# Mutating an antibody Fv against Bacillus YojE

Target, YojE: MADELELFQAYKTLWKNRTMEGEGREALHQAVDDELNDLGTHPRLRKTKHEKYYQSIRRIVNSQLESEMKLKLIECHTERLELLTNEESRE

Starting Fv, with heavy (H:) and light (L:) chains each numbered sequentially: VH: QVQLVQSGAEVKKPGASVKVSCKAFGYTFIYHAIHWVRQAPGQGLEWVGWIDPYNGNTNYAQKFQGRVTMTRDTSISTAYMELSRLRSDDTAVYYCAREHQSIKGFNIWGQGTMVTVSS VL: DIQMTQSPSSVSASVGDRVTIACRASESISLALNWYQQRPGKAPQLLIYAASNLRSGVPSRFSGSGSGTDFTLTINSLQPEDFATYYCQQAYLDPDTFGGGTKLEIK

This is the structural model for those sequences.
């Protein structure tokens, strides 16, 4: 619980001028899913979820976060990418 | 299963309006744009416009600007297209289609809604 | 608007034949060209996206090629279910424009 709150707060620090609602694991998962689906971008210009994953990993690696927090965020993005990819393959 | 299910056929008089619904099943509605494409009898495909279900933003073909309104209700995963001031040359099958964000193709189509405009 | 010119408008062919359909854009659309199949009375179905990528589940007898302004759909060894109308579509700029269609009929 405390770790999950800290993880979402750490995720939020990766962004400028972004408002993200909710807290905890569900809010983090929603935010990462929205990022990987590129929902803030015009539909015609959206990148693939794999391209967004690469960008997200680079953002985390280049951040000022502690190494343990970076690893947890990378693991989260990887897990969400796998879930989203599996959902798409069932289509 | 992934599908788009449209409302039933409509018969309208010139000058009236029609509103066609398009309900999405089996995927996350806000992840993909919904396009509307029509096909007059014996004719090819004509793009009407699109809506981004995430934020409600739209873009319409200039031919329909001022007569078409596209909306959505994310709580029921449904997109709508309303066409006003109908005329006989609006008679067509109207399709909704999902543009997959990664491949940029219309990979899921509704079954089509026949709109007939006649006196 | 980007005009899409499709040729021929119709083709008569036999099962087992090889058929080629051309699509030309009025200006470069890079690789942003999709192909659709429409059987009579049915909605269109995506066959090929980004000029040459087959949608999952589309038979390997279908192939697409081209870039820029000139694109080709090829069907090798026609099957009975391939007799339909085919449309190209550019996905480069709004408005998304379609070619006029190519009706593929049994000879």
């Amino acid at each position: 619980m405390a770790d999950e709150l800290e993880l979402f707060q750490a995720y939020k620090t990766l962004w400028k001028n972004r408002t993200m609602e909710g807290e905890g694991r569900e809010a983090l998962h929603q935010a990462v899913d929205d990022e990987l689906n590129d929902l803030g971008t015009h539909p015609r210009l959206r990148k693939t979820k794999h391209e967004k994953y690469y960008q997200s990993i680079r953002r985390i690696v280049n951040s000022q976060l502690e190494s343990e927090m970076k690893l947890k965020l990378i693991e989260c993005h990887t897990e969400r990418l796998e879930l989203l990819t599996n959902e798409e393959s069932r289509e | 299963q992934v599908q788009l299910v449209q409302s039933g056929a409509e018969v309208k008089k010139p000058g009236a309006s029609v509103k066609v619904s398009c309900k999405a099943f089996g995927y996350t509605f806000i992840y993909h744009a919904i396009h509307w494409v029509r096909q007059a009898p014996g004719q090819g495909l004509e793009w009407v416009g699109w809506i981004d279900p995430y934020n409600g933003n739209t873009n319409y073909a200039q031919k329909f600007q001022g007569r078409v309104t596209m909306t959505r209700d994310t709580s029921i995963s449904t997109a709508y297209m309303e066409l006003s001031r109908l005329r006989s040359d609006d008679t067509a099958v109207y399709y909704c289609a999902r543009e997959h964000q990664s491949i940029k193709g219309f990979n899921i189509w509704g079954q089509g809604t026949m709109v007939t405009v006649s006196s | 608007d980007i005009q899409m010119t499709q040729s021929p408008s119709s083709v008569s062919a036999s099962v087992g034949d090889r058929v080629t359909i051309a699509c030309r854009a009025s200006e470069s659309i890079s690789l942003a060209l999709n192909w659709y199949q429409q059987r009579p009375g049915k909605a269109p179905q995506l066959l090929i996206y980004a000029a040459s990528n087959l949608r999952s589940g589309v038979p390997s007898r279908f192939s697409g090629s081209g870039s820029g302004t000139d694109f080709t759909l090829t069907i090798n060894s026609l099957q009975p279910e391939d007799f339909a109308t085919y449309y190209c579509q550019q996905a480069y700029l709004d408005p998304d424009t379609f070619g006029g269609g190519t009706k593929l009929e049994i000879k």

All structures and binding effects described here were predicted by computation, not measured.

## 1. Aspartate in place of H:Glu99

This variant was predicted to bind better than the starting design and became the incumbent, the design on which further mutations were made. In CDR-H3, the glutamate had formed a salt bridge with target Arg44, which the shorter aspartate only grazed. H:Thr28 also lost its hydrogen bond to target Glu87. These losses did not explain the gain.

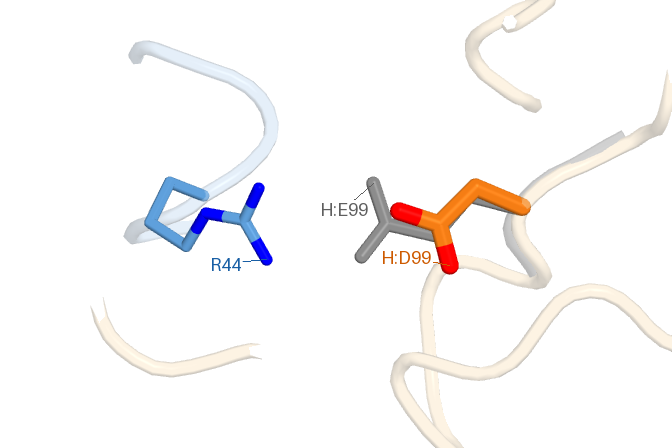
Aspartate (orange) in place of H:Glu99 (gray), with target Arg44 (blue). Here and below, any dashes link polar atoms that lie close in one sampled model; only those that persist from model to model count as bonds in the text.

## 2. Arginine in place of H:Tyr27

Predicted engagement of the target waned with this CDR-H1 mutation, which was dropped. The tyrosine had only brushed target Glu91, whereas the arginine sat close to target Arg90. Repulsion between the positive charges plausibly outweighed a new hydrogen bond from the H:Tyr31 backbone to target Arg46.

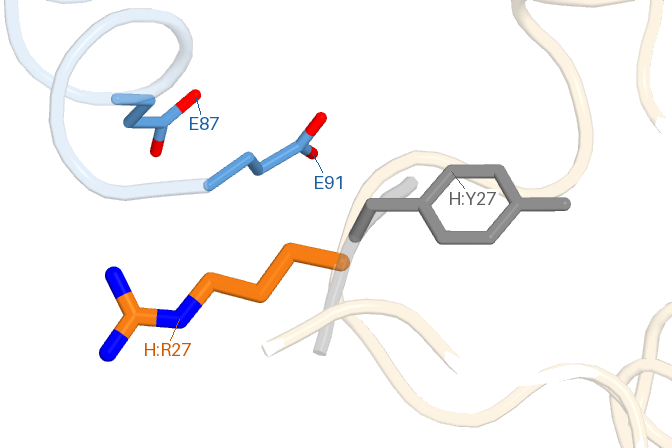
Arginine in place of H:Tyr27, with target Glu87 and Glu91.

## 3. Methionine in place of H:Tyr31

Carrying this mutation, the modelled complex appeared far less stable than the incumbent's. The CDR-H1 tyrosine had rested against target Asn37, Leu39 and Leu84. With methionine, no reliable binding arrangement emerged, so new contacts could not be assigned. A flexible side chain may have been a poor substitute for the broad, rigid ring, and tyrosine stayed.

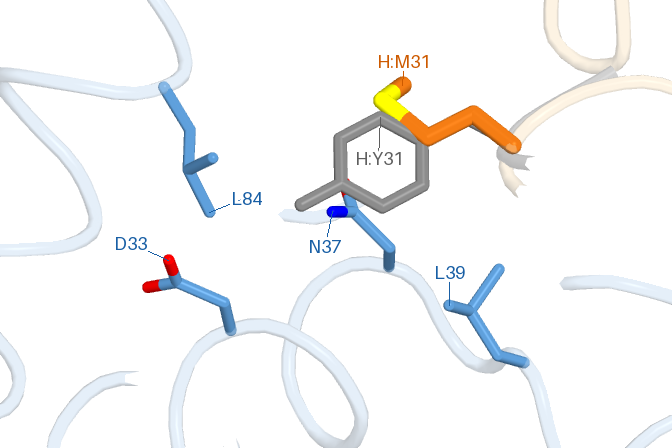
Methionine in place of H:Tyr31, with target Asp33, Asn37, Leu39 and Leu84.

## 4. Methionine in place of H:Gln101

This variant's predicted affinity stayed about level with the incumbent's, and it was not adopted. The CDR-H3 glutamine had hydrogen-bonded to the backbone of target Asn37 and Lys47 and leaned on target Arg46. Methionine gave up those bonds and lay against target Pro43 and Arg46. Either the packing compensated, or the bonds had been worth little.

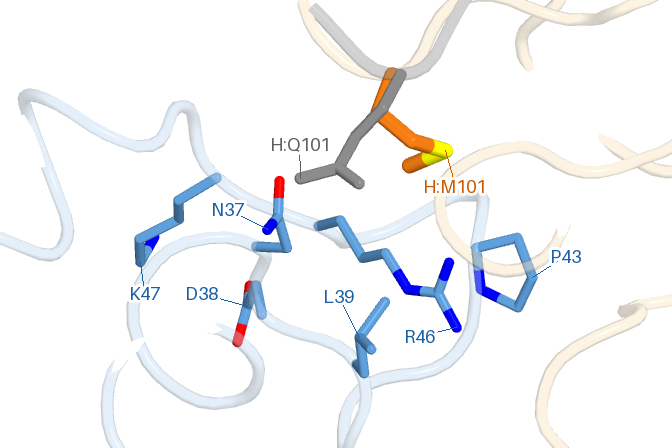
Methionine in place of H:Gln101, with target Asn37, Asp38, Leu39, Pro43, Arg46 and Lys47.

## 5. Glutamine in place of L:Asp96

For this binder, the mutation was computed to be roughly binding-neutral, and aspartate stayed. Its salt bridge from CDR-L3 to target Arg44 gave way to a glancing contact, and the L:Ala91 backbone lost its hydrogen bond to the same arginine. The contacts did not explain why these losses cost so little.

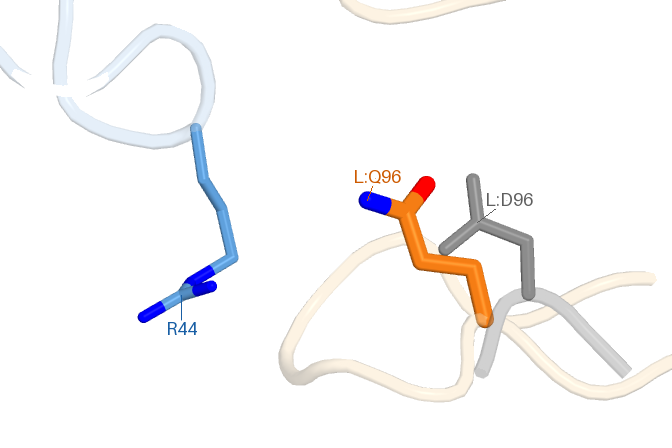
Glutamine in place of L:Asp96, with target Arg44.

## 6. Serine in place of H:Gln101

The predicted effect on binding was an improvement, and this variant became the incumbent. Serine made no lasting target contact, giving up glutamine's packing against target Arg46 and its bonds to the backbone of target Asn37 and Lys47. A long side chain may have cost more in crowding or lost flexibility than its contacts repaid, which would also fit methionine's lack of benefit.

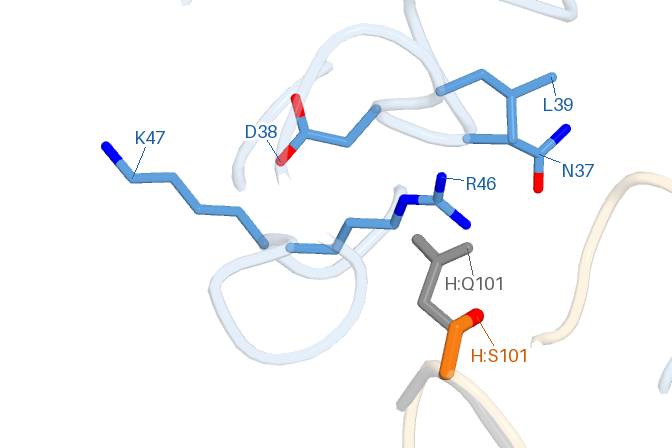
Serine in place of H:Gln101, with target Asn37, Asp38, Leu39, Arg46 and Lys47.

## 7. Glutamine in place of H:Asp52

This variant was predicted to bind far worse than the incumbent and was discarded. Both side chains packed from CDR-H2 against target Pro43, but aspartate's salt bridge with target Arg46 became a hydrogen bond from a neutral amide. New bonds to that arginine from H:Ser101 and the H:Tyr31 backbone did not compensate, suggesting that the short, charged side chain mattered.

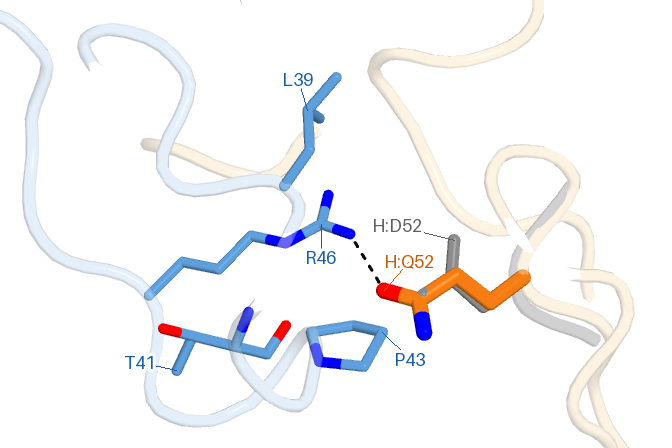
Glutamine in place of H:Asp52, with target Leu39, Thr41, Pro43 and Arg46.

## 8. Arginine in place of H:Tyr31

Modelled engagement of the target weakened, so the incumbent stood. Arginine kept contact with target Asn37 and formed salt bridges with target Asp33 and Glu87, but lost tyrosine's packing against target Leu39 and Leu84. Charged groups pay to shed water before pairing, and the bridges were probably worth less than a ring covering the leucines.

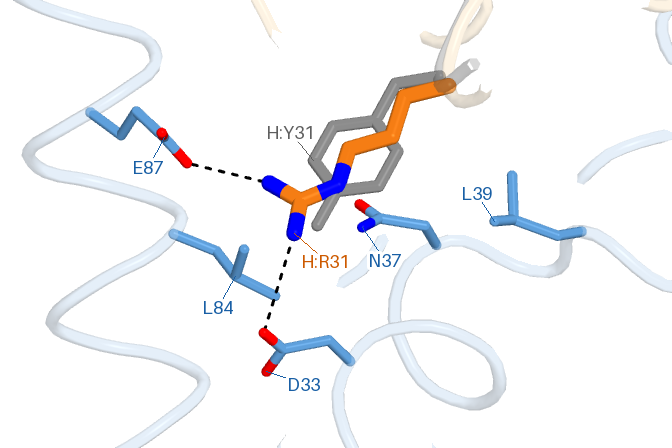
Arginine in place of H:Tyr31, with target Asp33, Asn37, Leu39, Leu84 and Glu87.

## 9. Threonine in place of L:Pro95

With this CDR-L3 mutation, the predicted complex appeared more stable, and the variant became the incumbent. Proline had made no persistent target contact, and threonine scarcely reached target Arg44. Elsewhere, however, the L:Leu93 backbone gained a hydrogen bond to target Arg44, the H:Tyr31 backbone gained one to target Arg46, and H:Ile30 settled against target Leu39. Proline restricts backbone geometry, so removing it may have let the loop, and the binder with it, seat better.

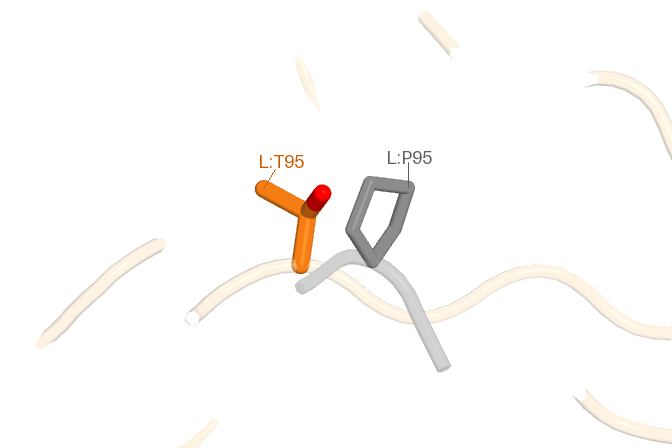
Threonine in place of L:Pro95, with no target residue near enough to be drawn.

## 10. Asparagine in place of H:Trp50

Judged against the incumbent, the computed effect on binding was about neutral, and tryptophan was retained. Its ring in CDR-H2 had lain against target His42 and Pro43, while asparagine made no consistent contact. Despite the ring's size, that packing apparently contributed little net benefit.

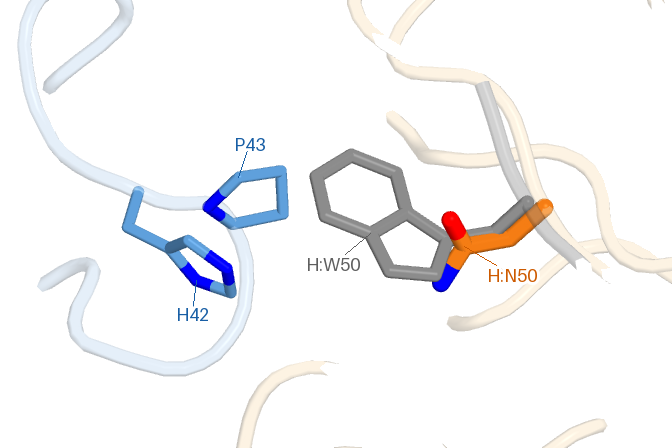
Asparagine in place of H:Trp50, with target His42 and Pro43.

## 11. Valine in place of H:Asp99

Predicted affinity sank far below the incumbent's, and the variant was dropped. In the incumbent, H:Asp99 by now formed a salt bridge with target Arg44, whereas valine found no stable partner. H:Lys104 also lost its packing against target Arg44, and the H:Tyr31 backbone its bond to target Arg46, although H:His100 gained packing against target Glu88. Removing the charge probably unsettled the contacts around both arginines.

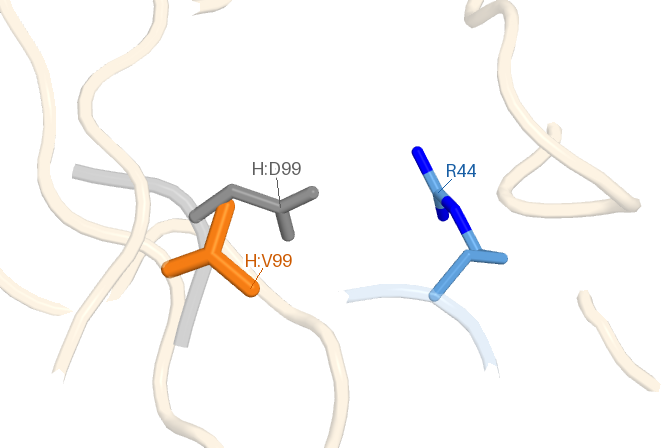
Valine in place of H:Asp99, with target Arg44.

## 12. Tyrosine in place of L:Asp96

This mutation was predicted to hinder binding greatly and was not kept. Tyrosine replaced the salt bridge to target Arg44 with a hydrogen bond and packing, while L:Asp94 switched from packing against target His42 to hydrogen-bonding with it. Because neutral glutamine had been tolerated here, albeit in an earlier incumbent, the ring's bulk was a likelier cause than lost charge alone.

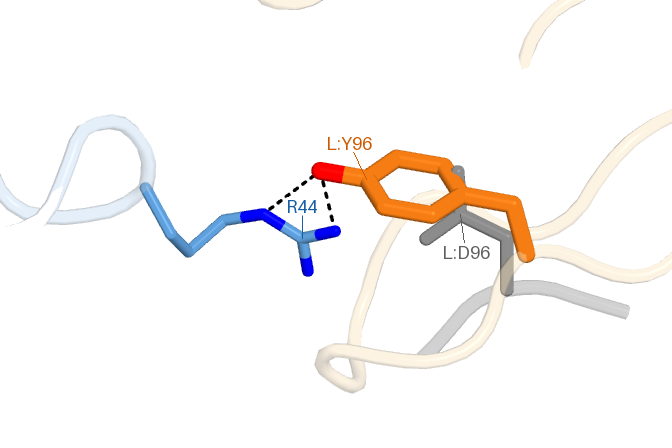
Tyrosine in place of L:Asp96, with target Arg44.

## 13. Leucine in place of H:Asp99

The leucine variant was expected to bind worse, leaving the incumbent unchanged. Leucine nestled against target Pro43 and Arg44 but could not form the salt bridge. H:Ile30 lost its packing against target Leu39, and the backbone bonds from H:Tyr31 to target Arg46 and from L:Ala91 to target Arg44 disappeared. Leucine's own contacts may explain why it suffered less than valine.

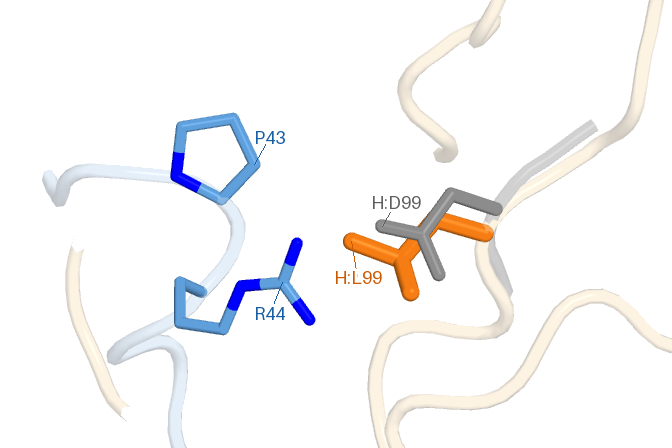
Leucine in place of H:Asp99, with target Pro43 and Arg44.

## 14. Methionine in place of H:Ser101

Computed engagement of the target declined, and serine stayed. In the incumbent, serine just skimmed target Pro43 and Arg46, whereas methionine pressed against target Asn37 and Arg46. L:Asp94 gained a hydrogen bond to target His42, but the H:Tyr31 backbone lost its bond to target Arg46. This again suggested that a long side chain cost more here than it returned.

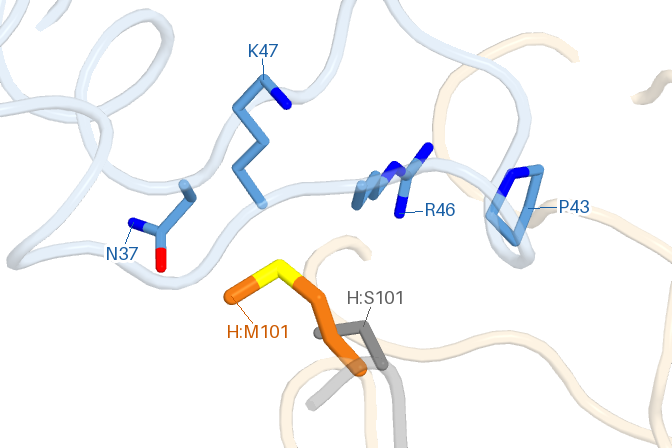
Methionine in place of H:Ser101, with target Asn37, Pro43, Arg46 and Lys47.

## 15. Glutamate in place of H:Asp99

With the original residue restored, the modelled complex appeared less stable than the incumbent's, so aspartate remained. Both acids formed a salt bridge with target Arg44, and the contacts did not distinguish them. Glutamate's extra methylene may have required a more strained fit, consistent with the first variant.

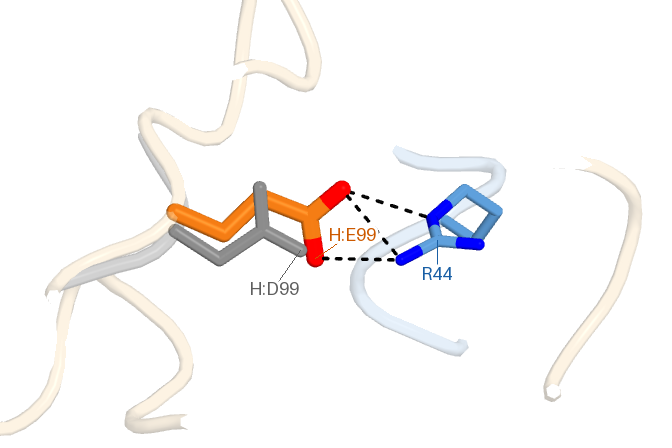
Glutamate in place of H:Asp99, with target Arg44.

## The resulting design and what YojE wants

The best design carried aspartate in place of H:Glu99, serine in place of H:Gln101 and threonine in place of L:Pro95. It was predicted to bind far better than the start, with a confidently modelled interface.

Its sequence: VH: QVQLVQSGAEVKKPGASVKVSCKAFGYTFIYHAIHWVRQAPGQGLEWVGWIDPYNGNTNYAQKFQGRVTMTRDTSISTAYMELSRLRSDDTAVYYCARDHSSIKGFNIWGQGTMVTVSS VL: DIQMTQSPSSVSASVGDRVTIACRASESISLALNWYQQRPGKAPQLLIYAASNLRSGVPSRFSGSGSGTDFTLTINSLQPEDFATYYCQQAYLDTDTFGGGTKLEIK

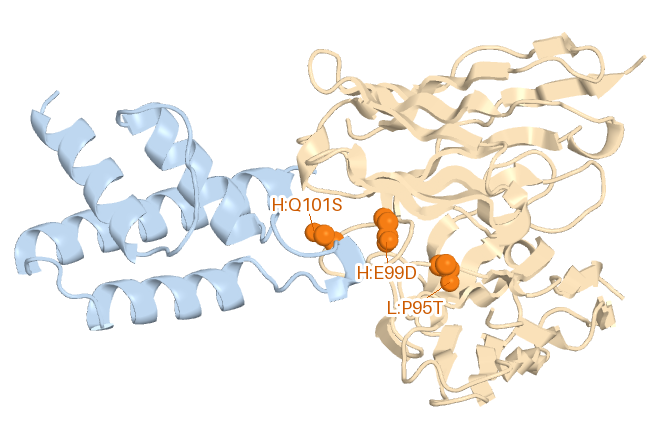
The final complex, with the target pale blue, the binder pale orange and the side chains that differ from the start as orange spheres.

The predictions favored short acids facing the target's two loop arginines: H:Asp99 at Arg44 and H:Asp52 at Arg46. L:Asp96 also paired with target Arg44, though its charge seemed less essential. They favored the ring of H:Tyr31 over target Asn37, Leu39 and Leu84, a small residue such as H:Ser101, and L:Thr95 rather than proline, while H:Trp50 appeared replaceable. The contacts of H:Tyr54, H:Arg98 and H:His100 with target Leu39, Glu91 and Glu88, respectively, went untested.

The predictions disfavored a hydrophobic or longer side chain in place of H:Asp99, a neutral amide in place of H:Asp52, and flexible substitutes for H:Tyr31. They also disfavored a bulky ring in place of L:Asp96 and a positive charge near target Arg90. Extra contacts alone were a poor guide, since none of the retained side chains made more than a faint target contact when first introduced.